Student: The target is a cupin from Saccharolobus: MEYYLDNVENIKIEPVTIKGSHNAFIQWLVTKEIGSNKYAVRHFIIKPKGIIAHHKHKYSETLFIIKGTGRVCINGITKEVNKGDFVFINSNIPHQLRNDGTEDFEFICVISYEDDMNIVPIDVPCEQR

The starting binder is: NLSKKEKERQIKKIKEKLKELIKKEFEEFKGFLDDEEFLEEYIEEAAEAILSYLKGYGINLENLTLEELEEIIDNFGDNLADYYEYLKEKKQ

Tutor: Every structure and binding outcome here comes from computed models of the two proteins together, not from measurement.

Student: Binder Gly31, in a loop, has no steady target contact, while Asp82 hydrogen-bonds to target His22 and the Asn23 backbone. What does Gly31→Glu/Asp82→Ser do to affinity?

Tutor: It lowers predicted affinity. Ser82 holds target Asn23 but loses His22, and Glu31 makes no contact. Either mutation could be responsible.

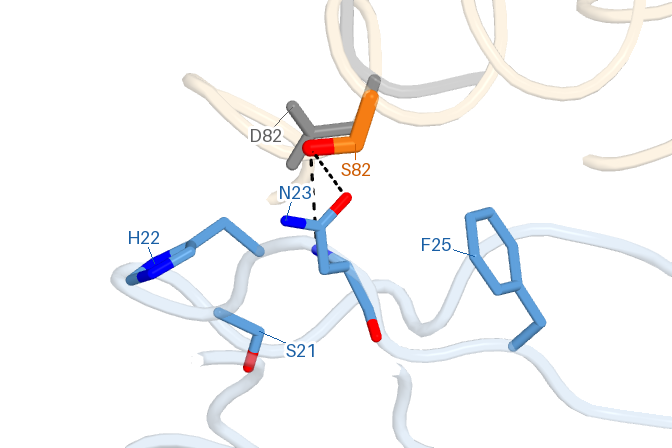
Asp82→Ser beside target His22 and Asn23, with the old side chain gray, the new one orange and target residues blue. Dashes in these pictures mark polar contacts in a single prediction; the description keeps to bonds found in a majority of the models.

Student: Binder Tyr53 rests against target Thr17, Phe76 against Pro15 and Thr17, and loop residue Leu33 is off the interface. Does Leu33→Tyr/Tyr53→His/Phe76→Ser disrupt association?

Tutor: No, predicted association improves, and this becomes the parent sequence. His53 hydrogen-bonds to target Thr17 and reaches Trp28, Ser76 touches only Thr17, and Tyr33 makes no contact. Smaller polar residues may fit better around target Thr17, though no mutation earns sole credit.

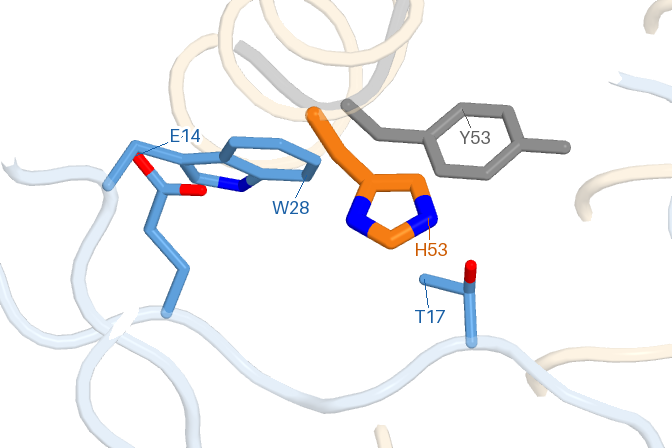
Tyr53→His near target Glu14, Thr17 and Trp28.

Student: In binder helix 3, Asn79 hydrogen-bonds to the target backbone at Val16, Asn23 and Ala24, and Asp82 engages His22 and Asn23. Asn79→Lys/Asp82→Glu: keep or toss?

Tutor: Toss; modelled binding worsens greatly. Lys79 bonds to the backbone of target Ser21 instead, and Glu82 loses the His22 hydrogen bond. Asparagine's short amide both donates and accepts hydrogen bonds, which probably suits this exposed backbone.

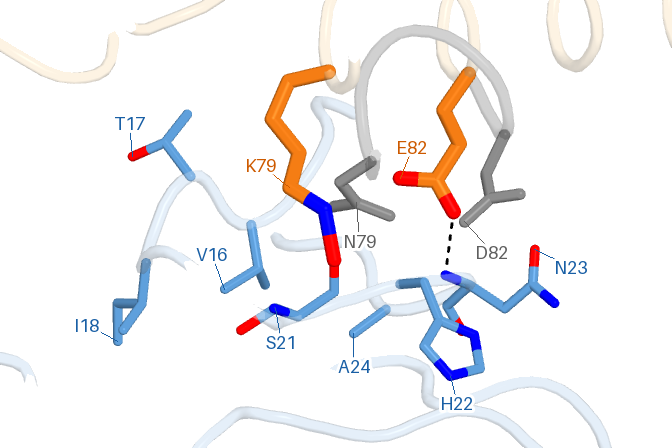
Asn79→Lys/Asp82→Glu with target Val16, Ser21, His22, Asn23 and Ala24.

Student: Neither Asp34, in a binder loop, nor Ala81, in helix 3, steadily touches the target. How does Asp34→Glu/Ala81→Phe affect affinity?

Tutor: Predicted affinity rises, so both join the parent sequence. Neither new residue touches the target, leaving the gain unexplained by contacts.

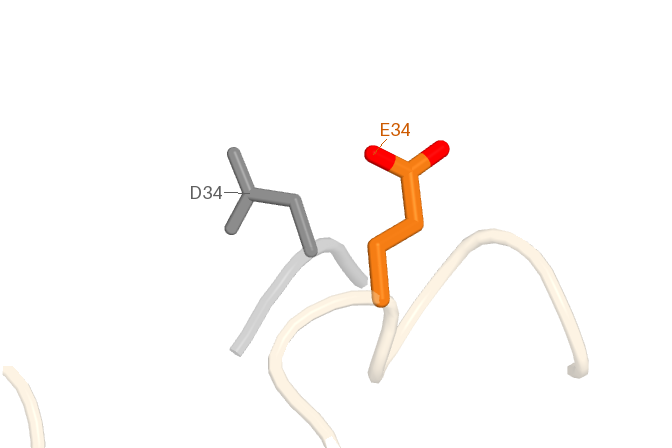
Asp34→Glu, with no target residue close enough to draw.

Student: In binder helix 2, Ser52 hydrogen-bonds to target Glu14, while Tyr57 nestles among target Trp28, Tyr59, Ile111 and Ile119 and bonds to Arg42. Does Ser52→Arg/Tyr57→Pro disrupt association?

Tutor: Yes, severely, in the model. Pro57 touches only target Met117. Arg52 forms a salt bridge with target Glu14 but approaches the like-charged Lys12. Lost aromatic packing, repulsion and helix distortion by proline could all contribute.

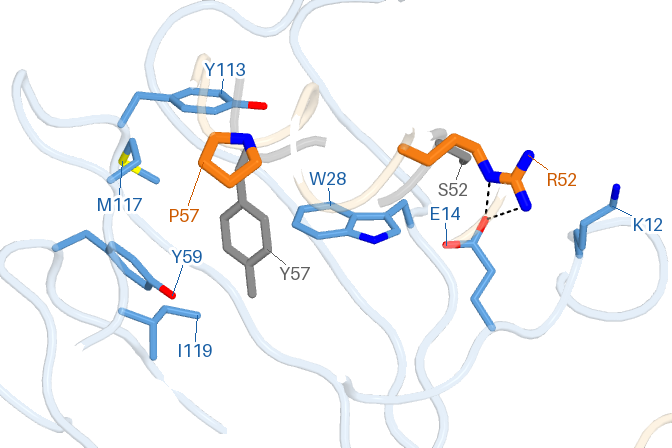
Ser52→Arg/Tyr57→Pro amid target Lys12, Glu14, Trp28, Tyr59 and Met117.

Student: Binder Ser76 touches target Thr17, and Gly31 has no partner. Keep or toss Gly31→Glu/Ser76→Phe?

Tutor: Toss; expected binding is much weaker. Phe76 regains target Pro15, but binder His53 loses target Ile26 and Trp28. The bulky ring may displace its neighbour, though Glu31 could also matter.

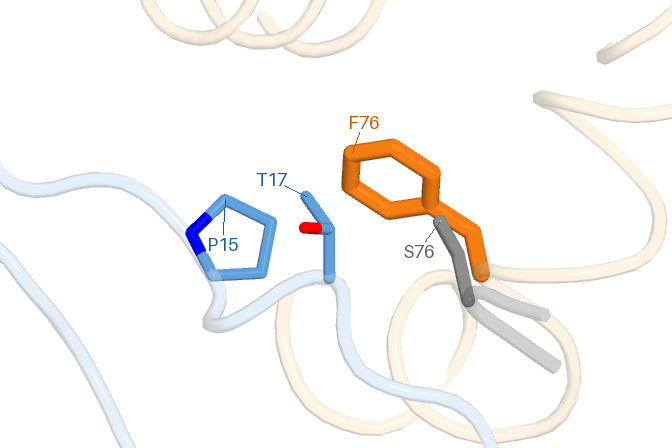
Ser76→Phe beside target Pro15 and Thr17.

Student: Binder Glu45 forms a salt bridge with target Lys12, and Asp82 bonds to target His22 and Asn23. What does Glu45→Asp/Asp82→Leu do to affinity?

Tutor: Computed affinity drops sharply. Asp45 has a backbone hydrogen bond with target Lys12 instead of the bridge, and Leu82 merely leans on His22. Aspartate may be too short, and leucine's side chain cannot hydrogen-bond.

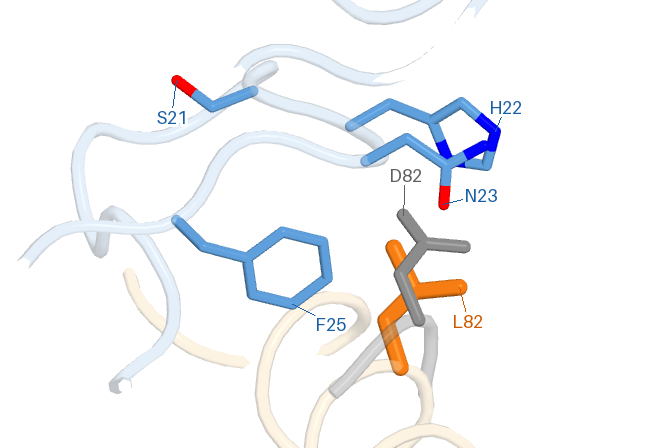
Asp82→Leu near target His22 and Asn23.

Student: Binder His53 now has a backbone hydrogen bond with target Glu14, bonds to Thr17 and Trp28, and touches Ile26. Binder Glu28 and Ile50 make no contact. Does Glu28→Lys/Ile50→Val/His53→Tyr disrupt association?

Tutor: Yes, predicted association suffers badly. Tyr53 only rests on target Thr17, and the other new residues remain off the interface. Tyrosine probably cannot reproduce histidine's hydrogen-bonding geometry.

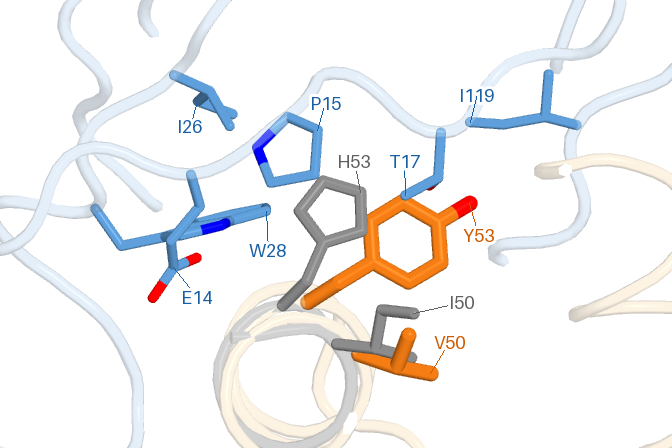
Ile50→Val/His53→Tyr with target Glu14, Thr17, Ile26 and Trp28.

Student: Binder Tyr57 covers the patch around target Trp28, and Asn75 lies against target Lys19, their backbones hydrogen-bonded. Tyr57→Val/Asn75→Lys: keep or toss?

Tutor: Toss; modelled binding is far poorer. Val57 reaches only target Trp28, and Lys75 retains just the backbone bond. Valine seems too small for this largely hydrophobic patch and has no hydroxyl for target Arg42.

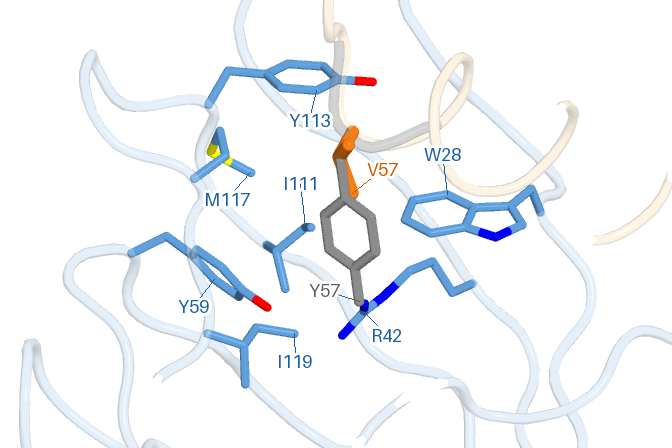
Tyr57→Val among target Trp28, Arg42, Tyr59 and Ile119.

Student: Binder Arg9, in helix 1, has no target partner, while His53 bonds to target Glu14, Thr17 and Trp28. What happens to affinity with Arg9→Lys/His53→Tyr?

Tutor: It is predicted to fall steeply. Tyr53 keeps only target Thr17, and Lys9 makes no contact. With such a conservative companion mutation, tyrosine is the likelier cause.

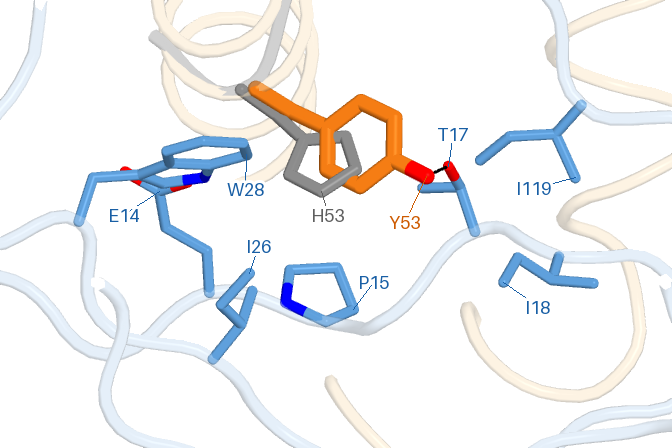
His53→Tyr near target Glu14, Thr17 and Trp28.

Student: Binder His53 has those same partners, and Asp82 holds target His22 and Asn23. Does His53→Tyr/Asp82→Ser disrupt association?

Tutor: Yes, computed association weakens greatly. Ser82 loses target His22. Tyr53 preserves histidine's contacts except the hydrogen bond to target Trp28. Every tyrosine variant here lacks that bond, suggesting it matters.

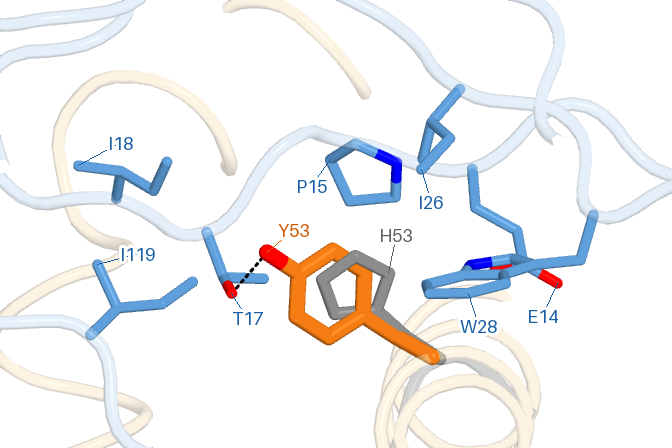
His53→Tyr beside target Thr17, Ile26 and Trp28.

Student: Binder Gly56 makes a backbone hydrogen bond to target Tyr113. Binder Tyr83 lies across target Ile13, Glu14, Pro15 and Phe25, bonding to the Ile13 backbone. Keep or toss Gly56→Ala/Tyr83→Asn?

Tutor: Toss; predicted binding is far worse. The binder cannot be placed reliably, so its new contacts are unknown. Losing tyrosine's broad aromatic surface is a plausible cause, but alanine may contribute.

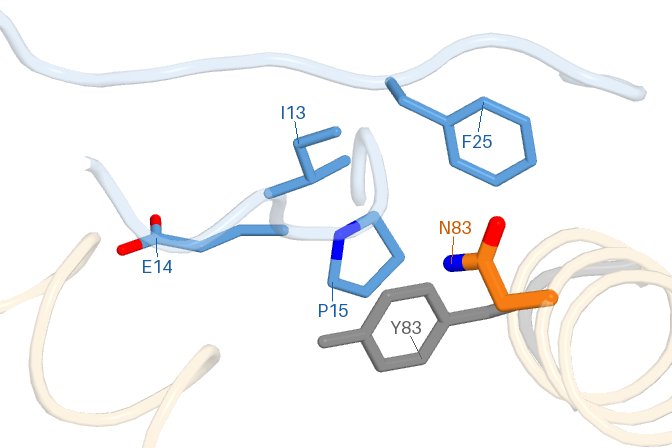
Tyr83→Asn, overlaid on the parent's pose, with target Ile13, Glu14, Pro15 and Phe25.

Student: Binder Tyr42, in helix 2, is off the interface, and Asp82 bonds to target His22 and Asn23. What does Tyr42→Phe/Asp82→Ser do to affinity?

Tutor: It raises predicted affinity, and this becomes the parent sequence. Ser82 keeps target Asn23, so the His22 bond appears dispensable, while Phe42 makes no contact. The contacts don't explain the gain, and serine's earlier losses may reflect its companion mutations.

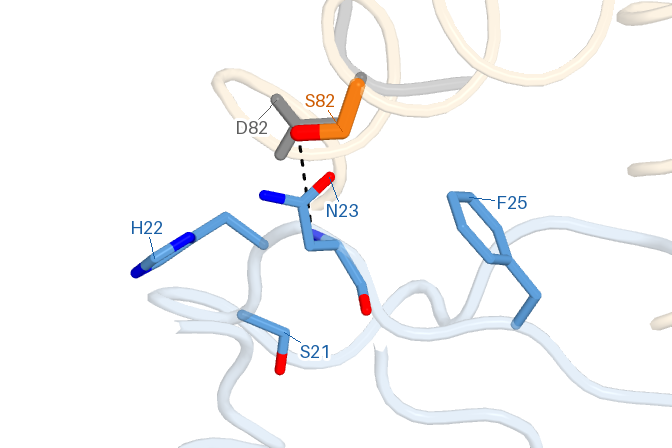
Asp82→Ser with target Ser21, His22, Asn23 and Phe25.

Student: Binder Lys55 forms a salt bridge with target Glu33, while binder Lys7 has no partner. Does Lys7→Arg/Lys55→Ile disrupt association?

Tutor: Yes, strongly, by prediction. Ile55 merely touches target Glu33, and binder His53 loses its bonds to target Glu14 and Trp28. Arg7 now bridges to Glu33, but apparently cannot replace a charge anchoring helix 2.

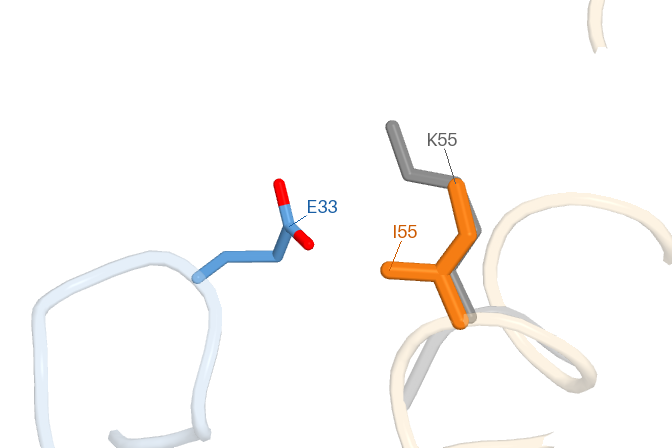
Lys55→Ile beside target Glu33.

Student: Binder Glu45 and Lys55 pair with target Lys12 and Glu33 respectively, and Asp78 grazes target Ser21 and His22. Glu45→Lys/Lys55→Ile/Asp78→Glu: keep or toss?

Tutor: Toss; expected binding deteriorates sharply. Lys45 loses contact, Ile55 only rests against target Glu33, and Glu78 brushes target Gly20 and Ser21. Removing the complementary charges from helix 2 probably loosens it from the target.

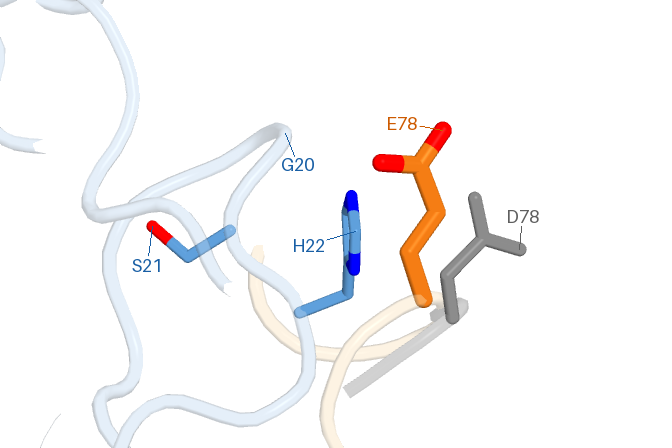
Asp78→Glu near target Gly20, Ser21 and His22.

Student: Gln10 and Leu21, in binder helix 1, have no steady target contacts. How does Gln10→Leu/Leu21→Tyr affect affinity?

Tutor: Modelled affinity falls. Neither new residue reaches the target, yet binder His53 loses target Ile26 and its bonds to Glu14 and Trp28. Altered packing within the binder may shift the interface.

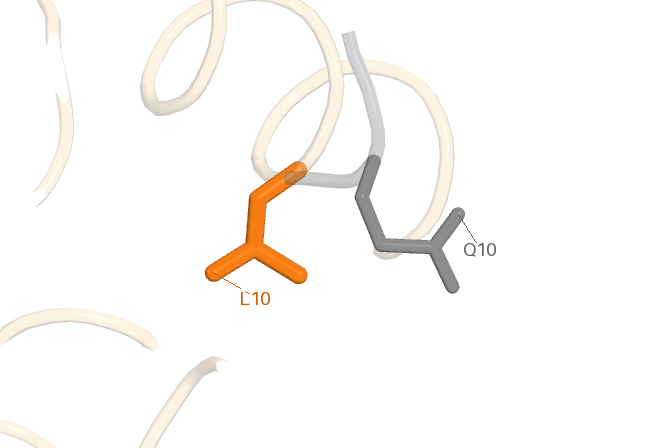
Gln10→Leu, with the parent overlaid on the variant's pose and no target residue nearby.

Student: Binder Leu54, in helix 2, and Glu85, in helix 3, also lack target partners. Does Leu54→Ala/Glu85→Leu disrupt association?

Tutor: Yes, predicted association weakens. Both stay off the interface, and binder Asp74 even gains a salt bridge with target Lys19, so contacts don't account for the loss.

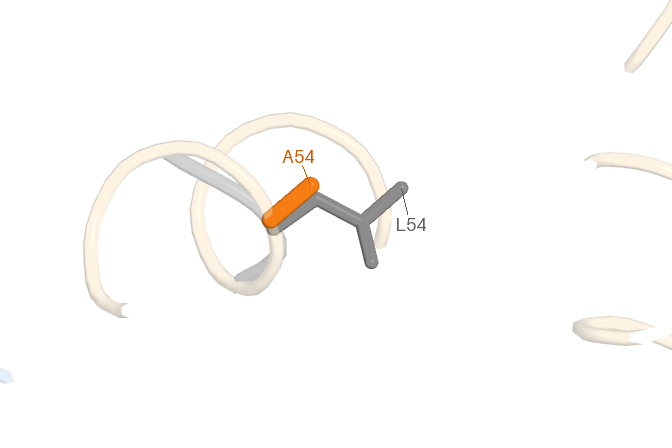
Leu54→Ala, with no target residue close enough to show.

Student: Binder Gly56 has its backbone bond to target Tyr113, and Lys90 skims target Ile13. Keep or toss Gly56→Ser/Lys90→Arg?

Tutor: Either; computed binding is about the same, and the parent sequence stays. Ser56 keeps the bond and touches target Trp28, while Arg90 settles against Ile13. Binder His53 trades a hydrogen bond to target Thr17 for one to Glu14, so gains and losses may cancel.

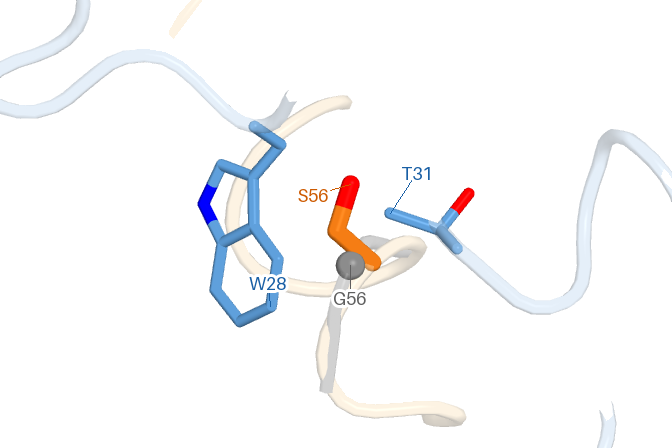
Gly56→Ser near target Trp28 and Thr31.

Student: Which design is best overall?

Tutor: The one carrying Leu33→Tyr/Asp34→Glu/Tyr42→Phe/Tyr53→His/Phe76→Ser/Ala81→Phe/Asp82→Ser. It has a confidently modelled interface and is predicted to bind far better than the start: NLSKKEKERQIKKIKEKLKELIKKEFEEFKGFYEDEEFLEEFIEEAAEAILSHLKGYGINLENLTLEELEEIIDNSGDNLFSYYEYLKEKKQ

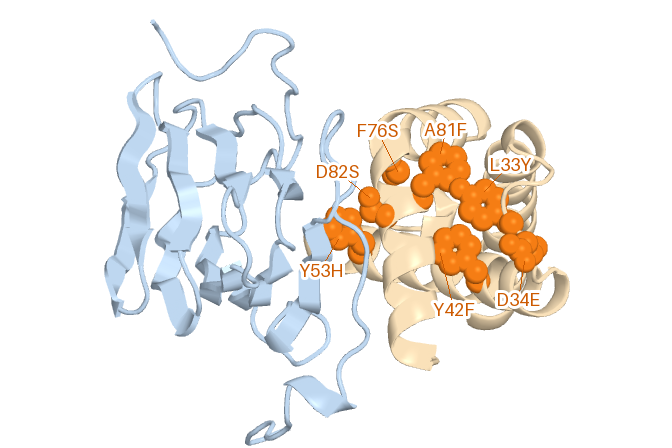
The final complex, with the target pale blue, the binder pale orange and side chains that differ from the start as orange spheres.

Student: What does this target want from a binder?

Tutor: On binder helix 2, the predictions favor histidine at 53, bonding to target Thr17 and Trp28, and tyrosine at 57, covering target Trp28, Tyr59 and Ile119 while bonding to Arg42. Around them, they favor glutamate at 45 for target Lys12, lysine at 55 for target Glu33, and small residues at 52 and 56.

On helix 3, they favor asparagine at 79 for the target's backbone, small polar residues at 76 and 82, and tyrosine at 83, which shares target Ile13 and Phe25 with binder Tyr86.

They disfavor tyrosine at 53, phenylalanine at 76, longer side chains at 79 and 82, shrinking 57 or 83, and removing helix 2's salt bridges. Positions off the interface also seem to matter, and since the mutations always come in groups, each single-position preference remains an inference.